# Single substitutions in a minibinder against a DUF3768 domain protein

The target is a DUF3768 domain-containing protein from Alphaproteobacteria, and the sequence used here may represent one domain of it.

Target sequence: MQIQQQETCARVPRAEAIAQLNDALRRGDRSAIGAKGGRYLITQGVEALPGYDAGELAAALASYDGFDPDNDPHGERDFGDFALFGADMFWKIDYYDQTMTYGSDDPADPAKTTRVLTVMLTSEY

Starting design, an 81-residue minibinder: DEVLERAVRFSGDEEFARRALARIRERLPGLPPDERDRTAFRILREVAEEVGGAALELFATASARARAMRFARYVLSLYDR

Computed backbone of the complex, before any changes:
């Protein structure tokens, strides 16, 4: 089957390449980002919520689709917010180098990047 | 300037926008990735307190805070690229 608007051999725009890697992490698909390419951090405040359930959180992240040009102007799909467990929370992806010391030199390159997806309460900011 | 125009659209206030962008750019160098958005968010709140009025509503609710954090991350992405 052939996909009309793009082939696997066609180069995607840089922002979309970054966004596809971010989607993979958000959806729990570690195969696309490499063994050391992604980490999840859940703040203590989120884990302490009454009714907290890791599976429910993973499902909310995987199904998140609240992006549009106004709230995701670079098209990287690296931030969102939702209400779950009776609380308002952020999720975000930050791009580190492989040492976790500095920002990544190339977020489009999973070999140079560790992605960290963090979930936190909006009140923790 | 597209960044300024978007900042004015975000806040509805050109004075807020100009101060916030300048201060974020001044303080950004040298921050670890996990501190950049928190610092930018704090700066937005500081500037809103200085400007006052409608700018303070940007932080009044969880929804407004989410918009503010989205804006902070947008600004940071322009300076980090």
């Amino acid at each position: 089957m052939q996909i009309q608007q793009q082939e696997t051999c066609a180069r995607v725009p840089r922002a979309e390449a970054i966004a596809q890697l971010n989607d993979a992490l958000r959806r729990g698909d570690r195969s696309a980002i490499g063994a050391k390419g992604g980490r999840y951090l859940i703040t203590q405040g989120v884990e302490a919520l009454p009714g907290y359930d890791a599976g429910e959180l993973a499902a909310a992240l995987a199904s998140y689709d609240g992006f549009d040009p106004d709230n995701d102007p670079h098209g990287e799909r690296d931030f969102g917010d939702f209400a779950l467990f009776g609380a308002d929370m952020f999720w975000k992806i930050d791009y580190y180098d492989q040492t976790m010391t500095y920002g990544s030199d190339d977020p489009a390159d999973p070999a140079k990047t560790t992605r960290v997806l963090t979930v936190m309460l909006t009140s923790e900011y | 300037d597209e960044v300024l125009e978007r900042a004015v659209r975000f806040s509805g206030d050109e004075e807020f926008a100009r101060r916030a962008l300048a201060r974020i750019r001044e303080r950004l160098p040298g921050l670890p990735p996990d501190e950049r958005d928190r610092t930018a968010f704090r700066i937005l709140r500081e500037v809103a307190e200085e400007v006052g009025g409608a700018a303070l509503e940007l932080f009044a609710t969880a929804s407004a805070r989410a918009r503010a954090m989205r804006f902070a991350r947008y600004v940071l992405s322009l300076y980090d690229r």

The site centres on target strands that present aromatic residues (F79, F90, Y96) among charged ones (D81, D88, K92, D94). Around them lie loop residues, including P73, H74, D78 and Y102, and a helical stretch from T122 to E124 that leads to the terminal Y125. The binder meets this surface mainly through helices 3 and 5.

All structures and binding outcomes described here are computed, not measured. Each mutant is made from the best design so far and compared with it.

## 1. R73H

Binder R73, on helix 5, forms salt bridges with target D78 and D94, hydrogen-bonds to the I93 backbone, and rests against F79 and the like-charged K92. With histidine here, the mutant is expected to be a weaker binder, and the starting design is retained. No reliable bound arrangement emerges, so new contacts cannot be assigned. Histidine is shorter and mostly neutral, and probably cannot engage the aspartates as arginine does.

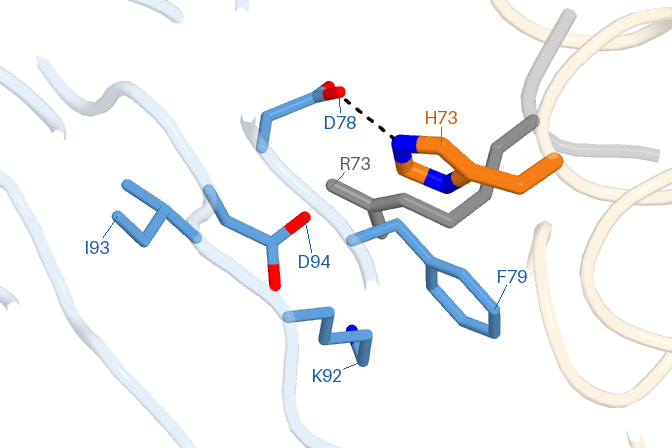
Binder R73H, with the old side chain in gray, the new one in orange, and target D78, F79, K92, I93 and D94 in blue. Here and below, any dashes link polar atoms that lie close in one sampled model; the text follows the consensus of the predictions, so the two can differ.

## 2. R73Q

Glutamine replaces the same binder arginine, which links target D78 and D94. The result is expected to be a much weaker binder, so R73 stays. Again the binder cannot be placed with confidence. Glutamine can donate hydrogen bonds but has no charge, and together the two mutants suggest that this acidic patch needs a long, positive side chain.

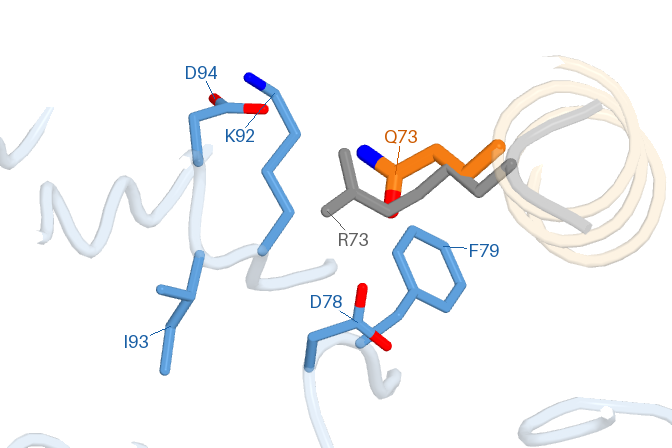
Binder R73Q with target D78, F79, K92, I93 and D94.

## 3. P33H

On helix 3, binder P33 lies against target Y96 and Y102. The histidine mutant is expected to be a stronger binder and becomes the best design so far. H33 keeps the tyrosine contacts, reaches target G103 and hydrogen-bonds to the backbone of Y95. Its ring likely suits this spot because it combines a flat packing surface with polar nitrogens, which the proline side chain lacks.

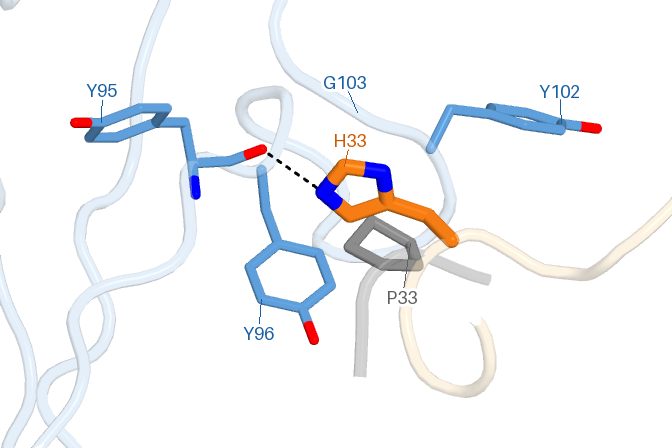
Binder P33H beside target Y95, Y96, Y102 and G103.

## 4. R65I

Binder R65, on helix 5, donates a hydrogen bond to the backbone of target T122. Changing it to isoleucine gives what is expected to be a weaker binder, and the substitution is dropped. I65 makes no persistent contact with the target. A short, nonpolar side chain cannot bond to that backbone, which plausibly accounts for the decline.

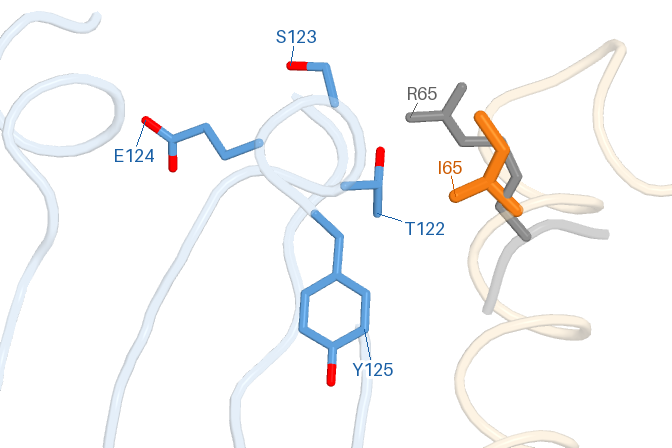
Binder R65I near target T122, S123, E124 and Y125.

## 5. L78Y

Binder L78, toward the end of helix 5, only grazes target H74. With tyrosine in its place, the design is expected to be a much stronger binder, and L78Y is carried forward alongside P33H. Y78 also makes only marginal contact with target H74, while binder S77 loses its hydrogen bond to that histidine. The contacts do not explain this large gain.

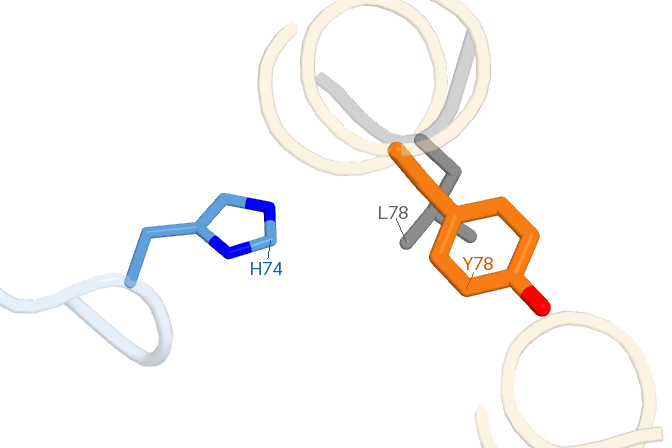
Binder L78Y next to target H74.

## 6. H33T

Threonine is substituted for binder H33, which bonds to the target Y95 backbone and sits against Y96, Y102 and G103. This mutant is expected to be a weaker binder, so histidine is kept. T33 still meets target Y96 and finds a hydrogen bond to the G103 backbone, but no longer engages Y95 or Y102. The new bond apparently does not make up for the reach and surface of the ring.

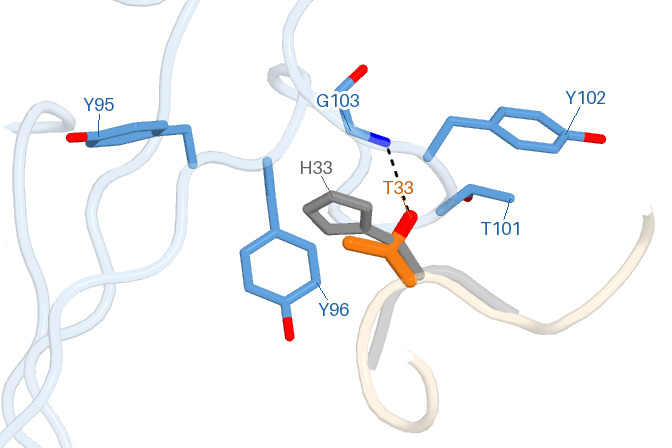
Binder H33T among target Y95, Y96, T101, Y102 and G103.

## 7. F41S

The ring of binder F41, on helix 3, leans on target Y125. When it is cut back to serine, the design is expected to be a weaker binder, and F41 remains. S41 hardly reaches the tyrosine. The likely cost is the loss of aromatic packing, which a small hydroxyl side chain cannot supply.

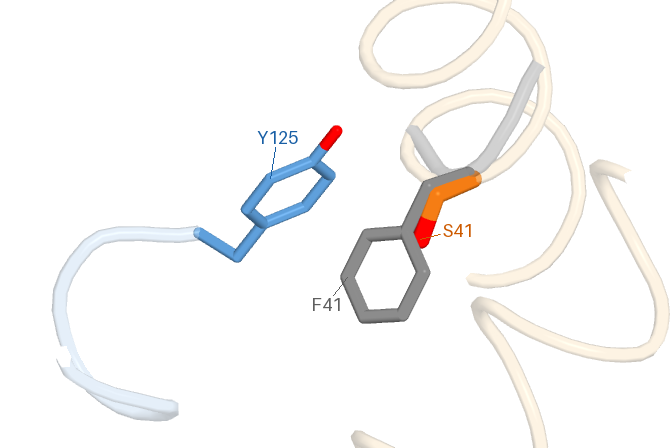
Binder F41S with target Y125.

## 8. R70K

Binder R70, on helix 5, pairs with target D81, hydrogen-bonds to Y64 and lies along N71 and F79. The lysine mutant is expected to be a much weaker binder and is set aside. K70 preserves the salt bridge and the packing, but the bond to target Y64 is gone. Positive charge alone therefore seems insufficient: arginine's broad guanidinium group can serve separate partners more readily than lysine's amine.

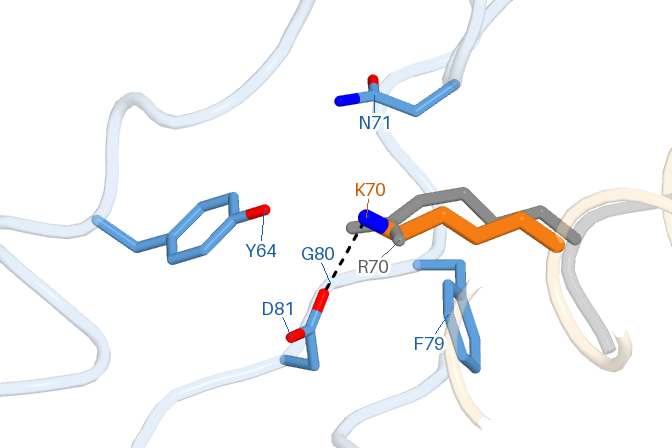
Binder R70K with target Y64, N71, F79, G80 and D81.

## 9. A66H

Histidine replaces binder A66, a helix 5 residue that fits against target D81 and F90. The mutant is expected to be a much weaker binder, leaving alanine in place. H66 adds contacts with target F79 and G80 and a hydrogen bond to D81, yet binder R70 loses its bond to target Y64. The larger side chain may crowd a closely fitted region and disturb the arginine a helical turn away.

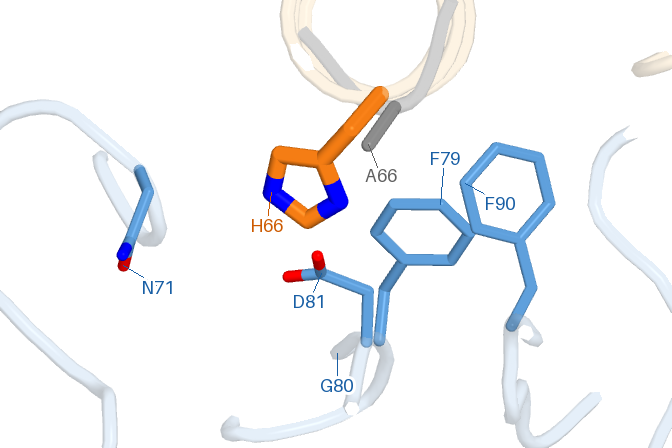
Binder A66H against target N71, F79, G80, D81 and F90.

## 10. S77Y

In the best design so far, binder S77 on helix 5 touches target H74. Substituting tyrosine leaves the expected binding strength about the same, and serine is retained. Y77 contacts target E76 as well as H74. The added contact seems to contribute little, perhaps because it lies on a loop at the margin of the site.

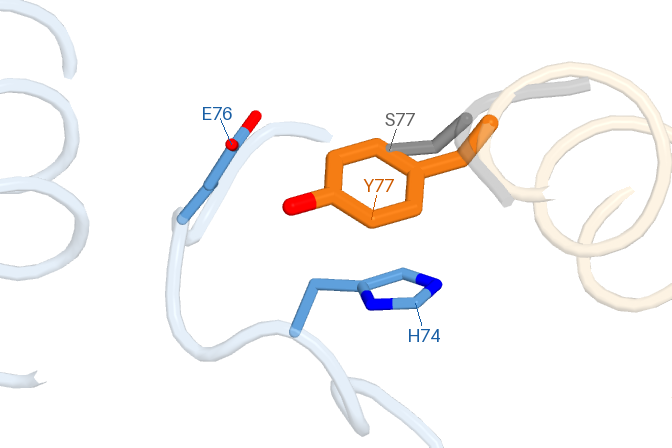
Binder S77Y beside target H74 and E76.

## 11. A62I

Binder A62, on helix 5, sits against target D88. With isoleucine at this position, the design is expected to be a much weaker binder, and the change is not kept. I62 touches the same aspartate, so the contacts offer no direct explanation. One possibility is that extra nonpolar bulk shields the carboxylate from water without giving it a polar partner.

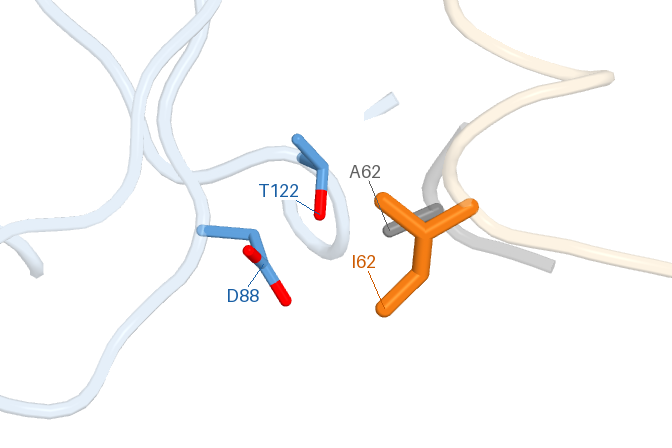
Binder A62I near target D88 and T122.

## 12. A66Y

Binder A66, nestled against target D81 and F90, is changed to tyrosine. This mutant is expected to be a weaker binder, and A66 stays. Y66 extends onto target F79 and G80, but binder R70 loses its links to target Y64 and D81, and binder R38 comes away from target Y125. As with histidine, added bulk appears to displace useful interactions, although the contacts do not show why the larger tyrosine costs less.

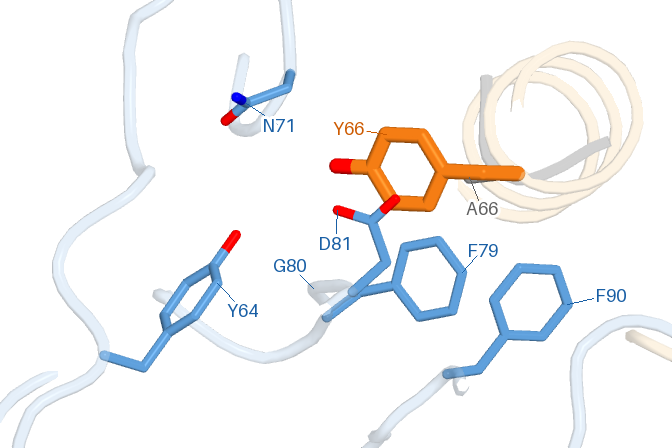
Binder A66Y with target Y64, N71, F79, G80, D81 and F90.

## 13. Y74R

Binder Y74, on helix 5, rests on target P73 and H74, and its backbone hydrogen-bonds to that histidine. The arginine mutant is expected to be a much weaker binder and is discarded. R74 turns to a salt bridge with target D70 and a bond to the P69 backbone. Meanwhile, binder R6 loses contact with target D70 and P73, and binder H33 loses its bond to target Y95. Such dispersed changes suggest that the tyrosine helps seat the whole binder.

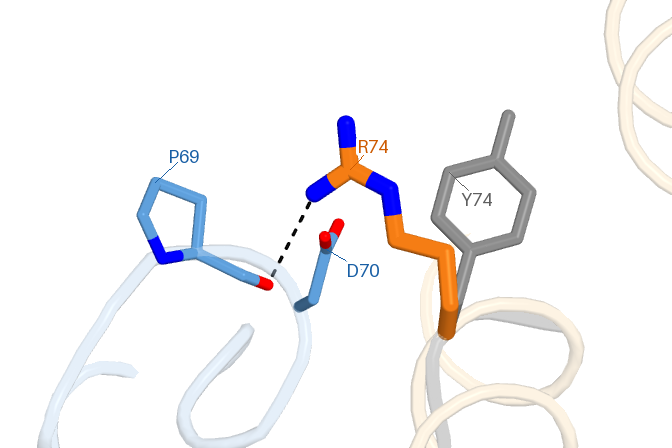
Binder Y74R with target P69 and D70, the old binder superimposed on the new pose.

## 14. R65K

In the best design so far, binder R65 only brushes target F90 and T122. With lysine here, the mutant is expected to be a stronger binder, and R65K joins P33H and L78Y. K65 hydrogen-bonds to the backbone of target T122 and Y125. Binder A62 also gains contact with target T122, though binder R6 gives up its bond to target D70. Lysine probably fits this stretch of backbone better than arginine while offering the donor group that isoleucine lacks.

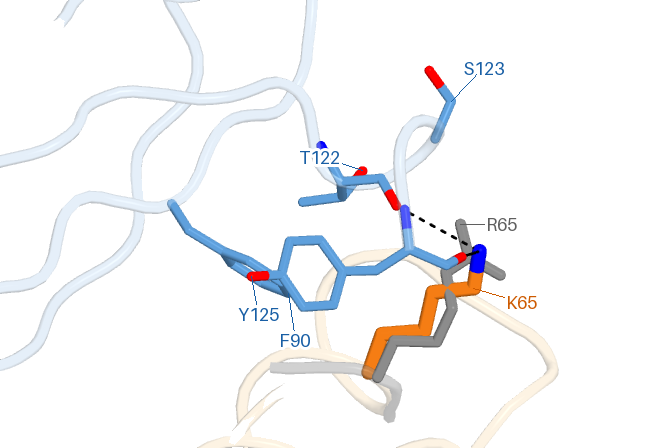
Binder R65K with target F90, T122, S123 and Y125.

## 15. M69I

Binder M69, on helix 5, lies among the rings of target F79, F90 and Y125. Exchanging it for isoleucine yields what is expected to be a weaker binder, so methionine is retained. I69 meets the same rings, but binder R45 and K65 lose their bonds to the target Y125 backbone, and binder A66 parts from target F90. Binder D37 and R38 bond to that tyrosine instead. The branched side chain may fit the aromatic cluster less well than flexible methionine, shifting its neighbours.

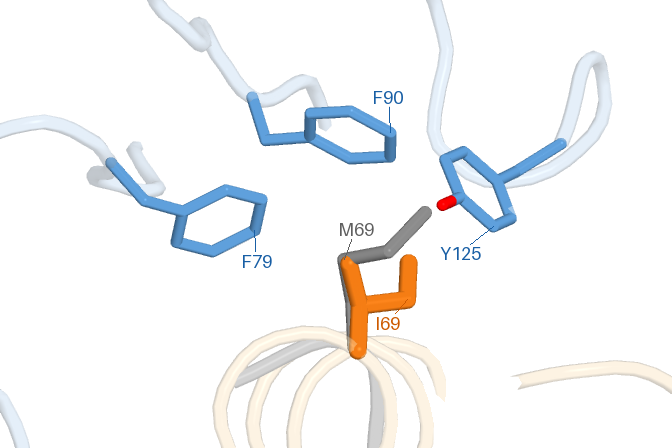
Binder M69I among target F79, F90 and Y125.

## 16. D37E

On helix 3, binder D37 forms a salt bridge with target K92 while lying near the like-charged D94. Lengthened to glutamate, it gives a design that is expected to be a weaker binder, and aspartate is kept. E37 retains those neighbours and adds a hydrogen bond to target Y125. Binder R6 regains its bond to target D70, but binder R45 loses its bond to the target Y125 backbone. The longer acid may unsettle the arrangement around the target's terminus.

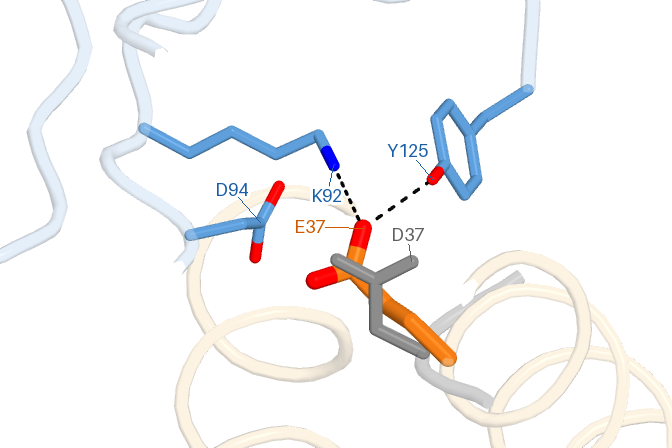
Binder D37E with target K92, D94 and Y125.

## 17. A62L

Leucine replaces binder A62, which now touches target D88 and T122. The mutant is expected to be a much weaker binder and is not carried forward. L62 contacts target D81, F82 and D88 but not T122. Binder K65 also loses its bond to target Y125, and binder A66 separates from target F90. Taken with A62I, this suggests that helix 5 needs a small residue here to stay close to the target.

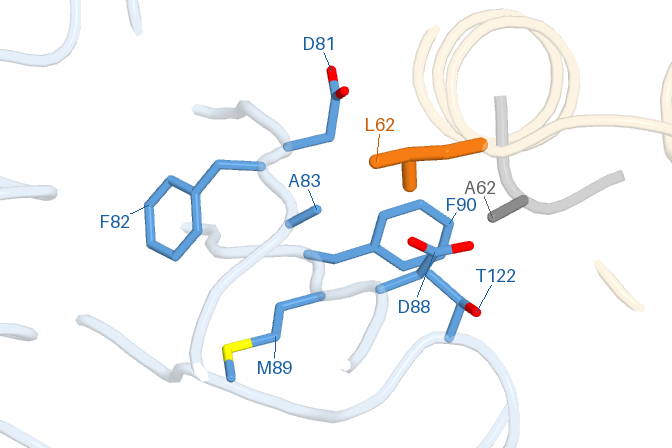
Binder A62L with surrounding target residues, including D81, F82, D88, F90 and T122.

## 18. P32S

Binder P32, in the loop preceding helix 3, has no lasting contact with the target. The serine mutant is expected to bind about equally well, and proline remains. S32 likewise stays clear of the target, while the distant binder S77 picks up contact with target H74. A neutral result is consistent with a position outside the interface.

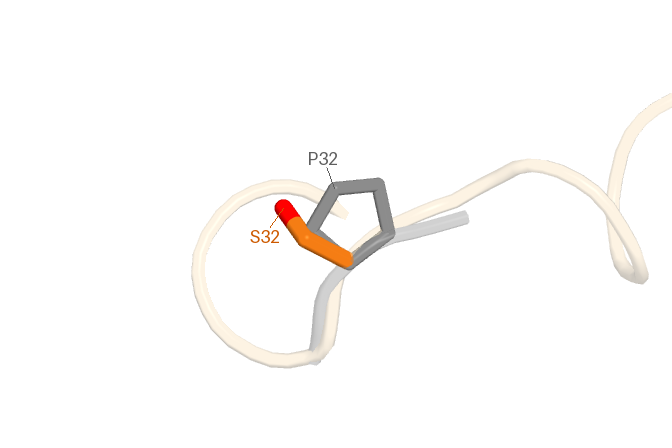
Binder P32S, with no target residue near enough to be drawn.

## 19. R38K

Binder R38, on helix 3, hydrogen-bonds to the backbone of target E124 and lies against Y125. With lysine substituted, expected binding is essentially unchanged, and R38 is kept. K38 maintains the tyrosine contact but loses the backbone bond, while binder R6 gains a bond to the target D70 backbone. These changes may offset each other, or packing by a long side chain may be what matters most here.

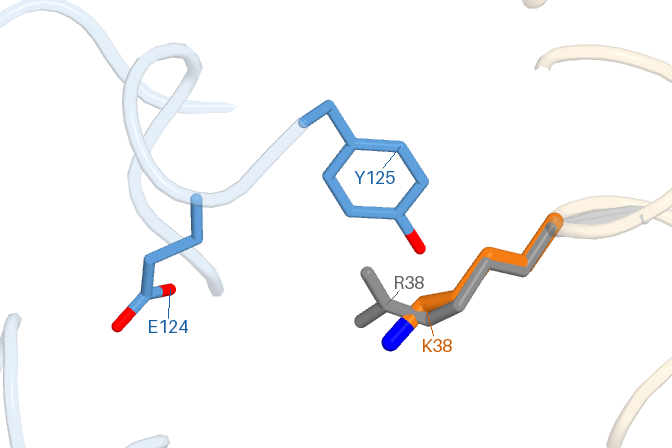
Binder R38K beside target E124 and Y125.

## The best design and what the target favors

The best design overall carries P33H, R65K and L78Y. It is expected to be a much stronger binder than the starting design, and its interface is predicted with confidence.

Final sequence: DEVLERAVRFSGDEEFARRALARIRERLPGLPHDERDRTAFRILREVAEEVGGAALELFATASAKARAMRFARYVLSYYDR

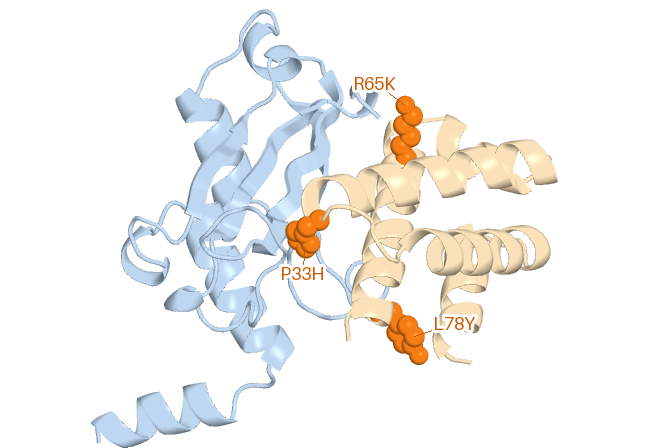
The whole final complex, with the target in pale blue, the binder in pale orange, and side chains that differ from the start as orange spheres.

Along binder helix 5, the predictions favor long, basic side chains matched to their partners: arginine at 73 for target D78 and D94, arginine at 70 for target D81 and Y64, and lysine at 65 for the backbone of target T122 and Y125. Arginine and lysine are not interchangeable at 65 or 70. The same helix does best with flexible methionine at 69 in the target's aromatic cluster and tyrosine at 74 against target P73 and H74. Tyrosine is also strongly favored over leucine at binder position 78, for reasons the contacts leave open.

On binder helix 3, the predictions favor histidine at 33, where it both packs and hydrogen-bonds, the shorter acid at 37 opposite target K92, and an aromatic ring at 41 against target Y125. Binder positions 32, 38 and 77 tolerate the substitution tried at each.

The changes to avoid, according to the predictions, are removing the charge at binder position 73, trading the ring at 74 for arginine, and enlarging the alanines at 62 and 66. A larger side chain at those close-fitting positions can touch more of the target and still lower predicted binding, probably by displacing interactions that its neighbours already make.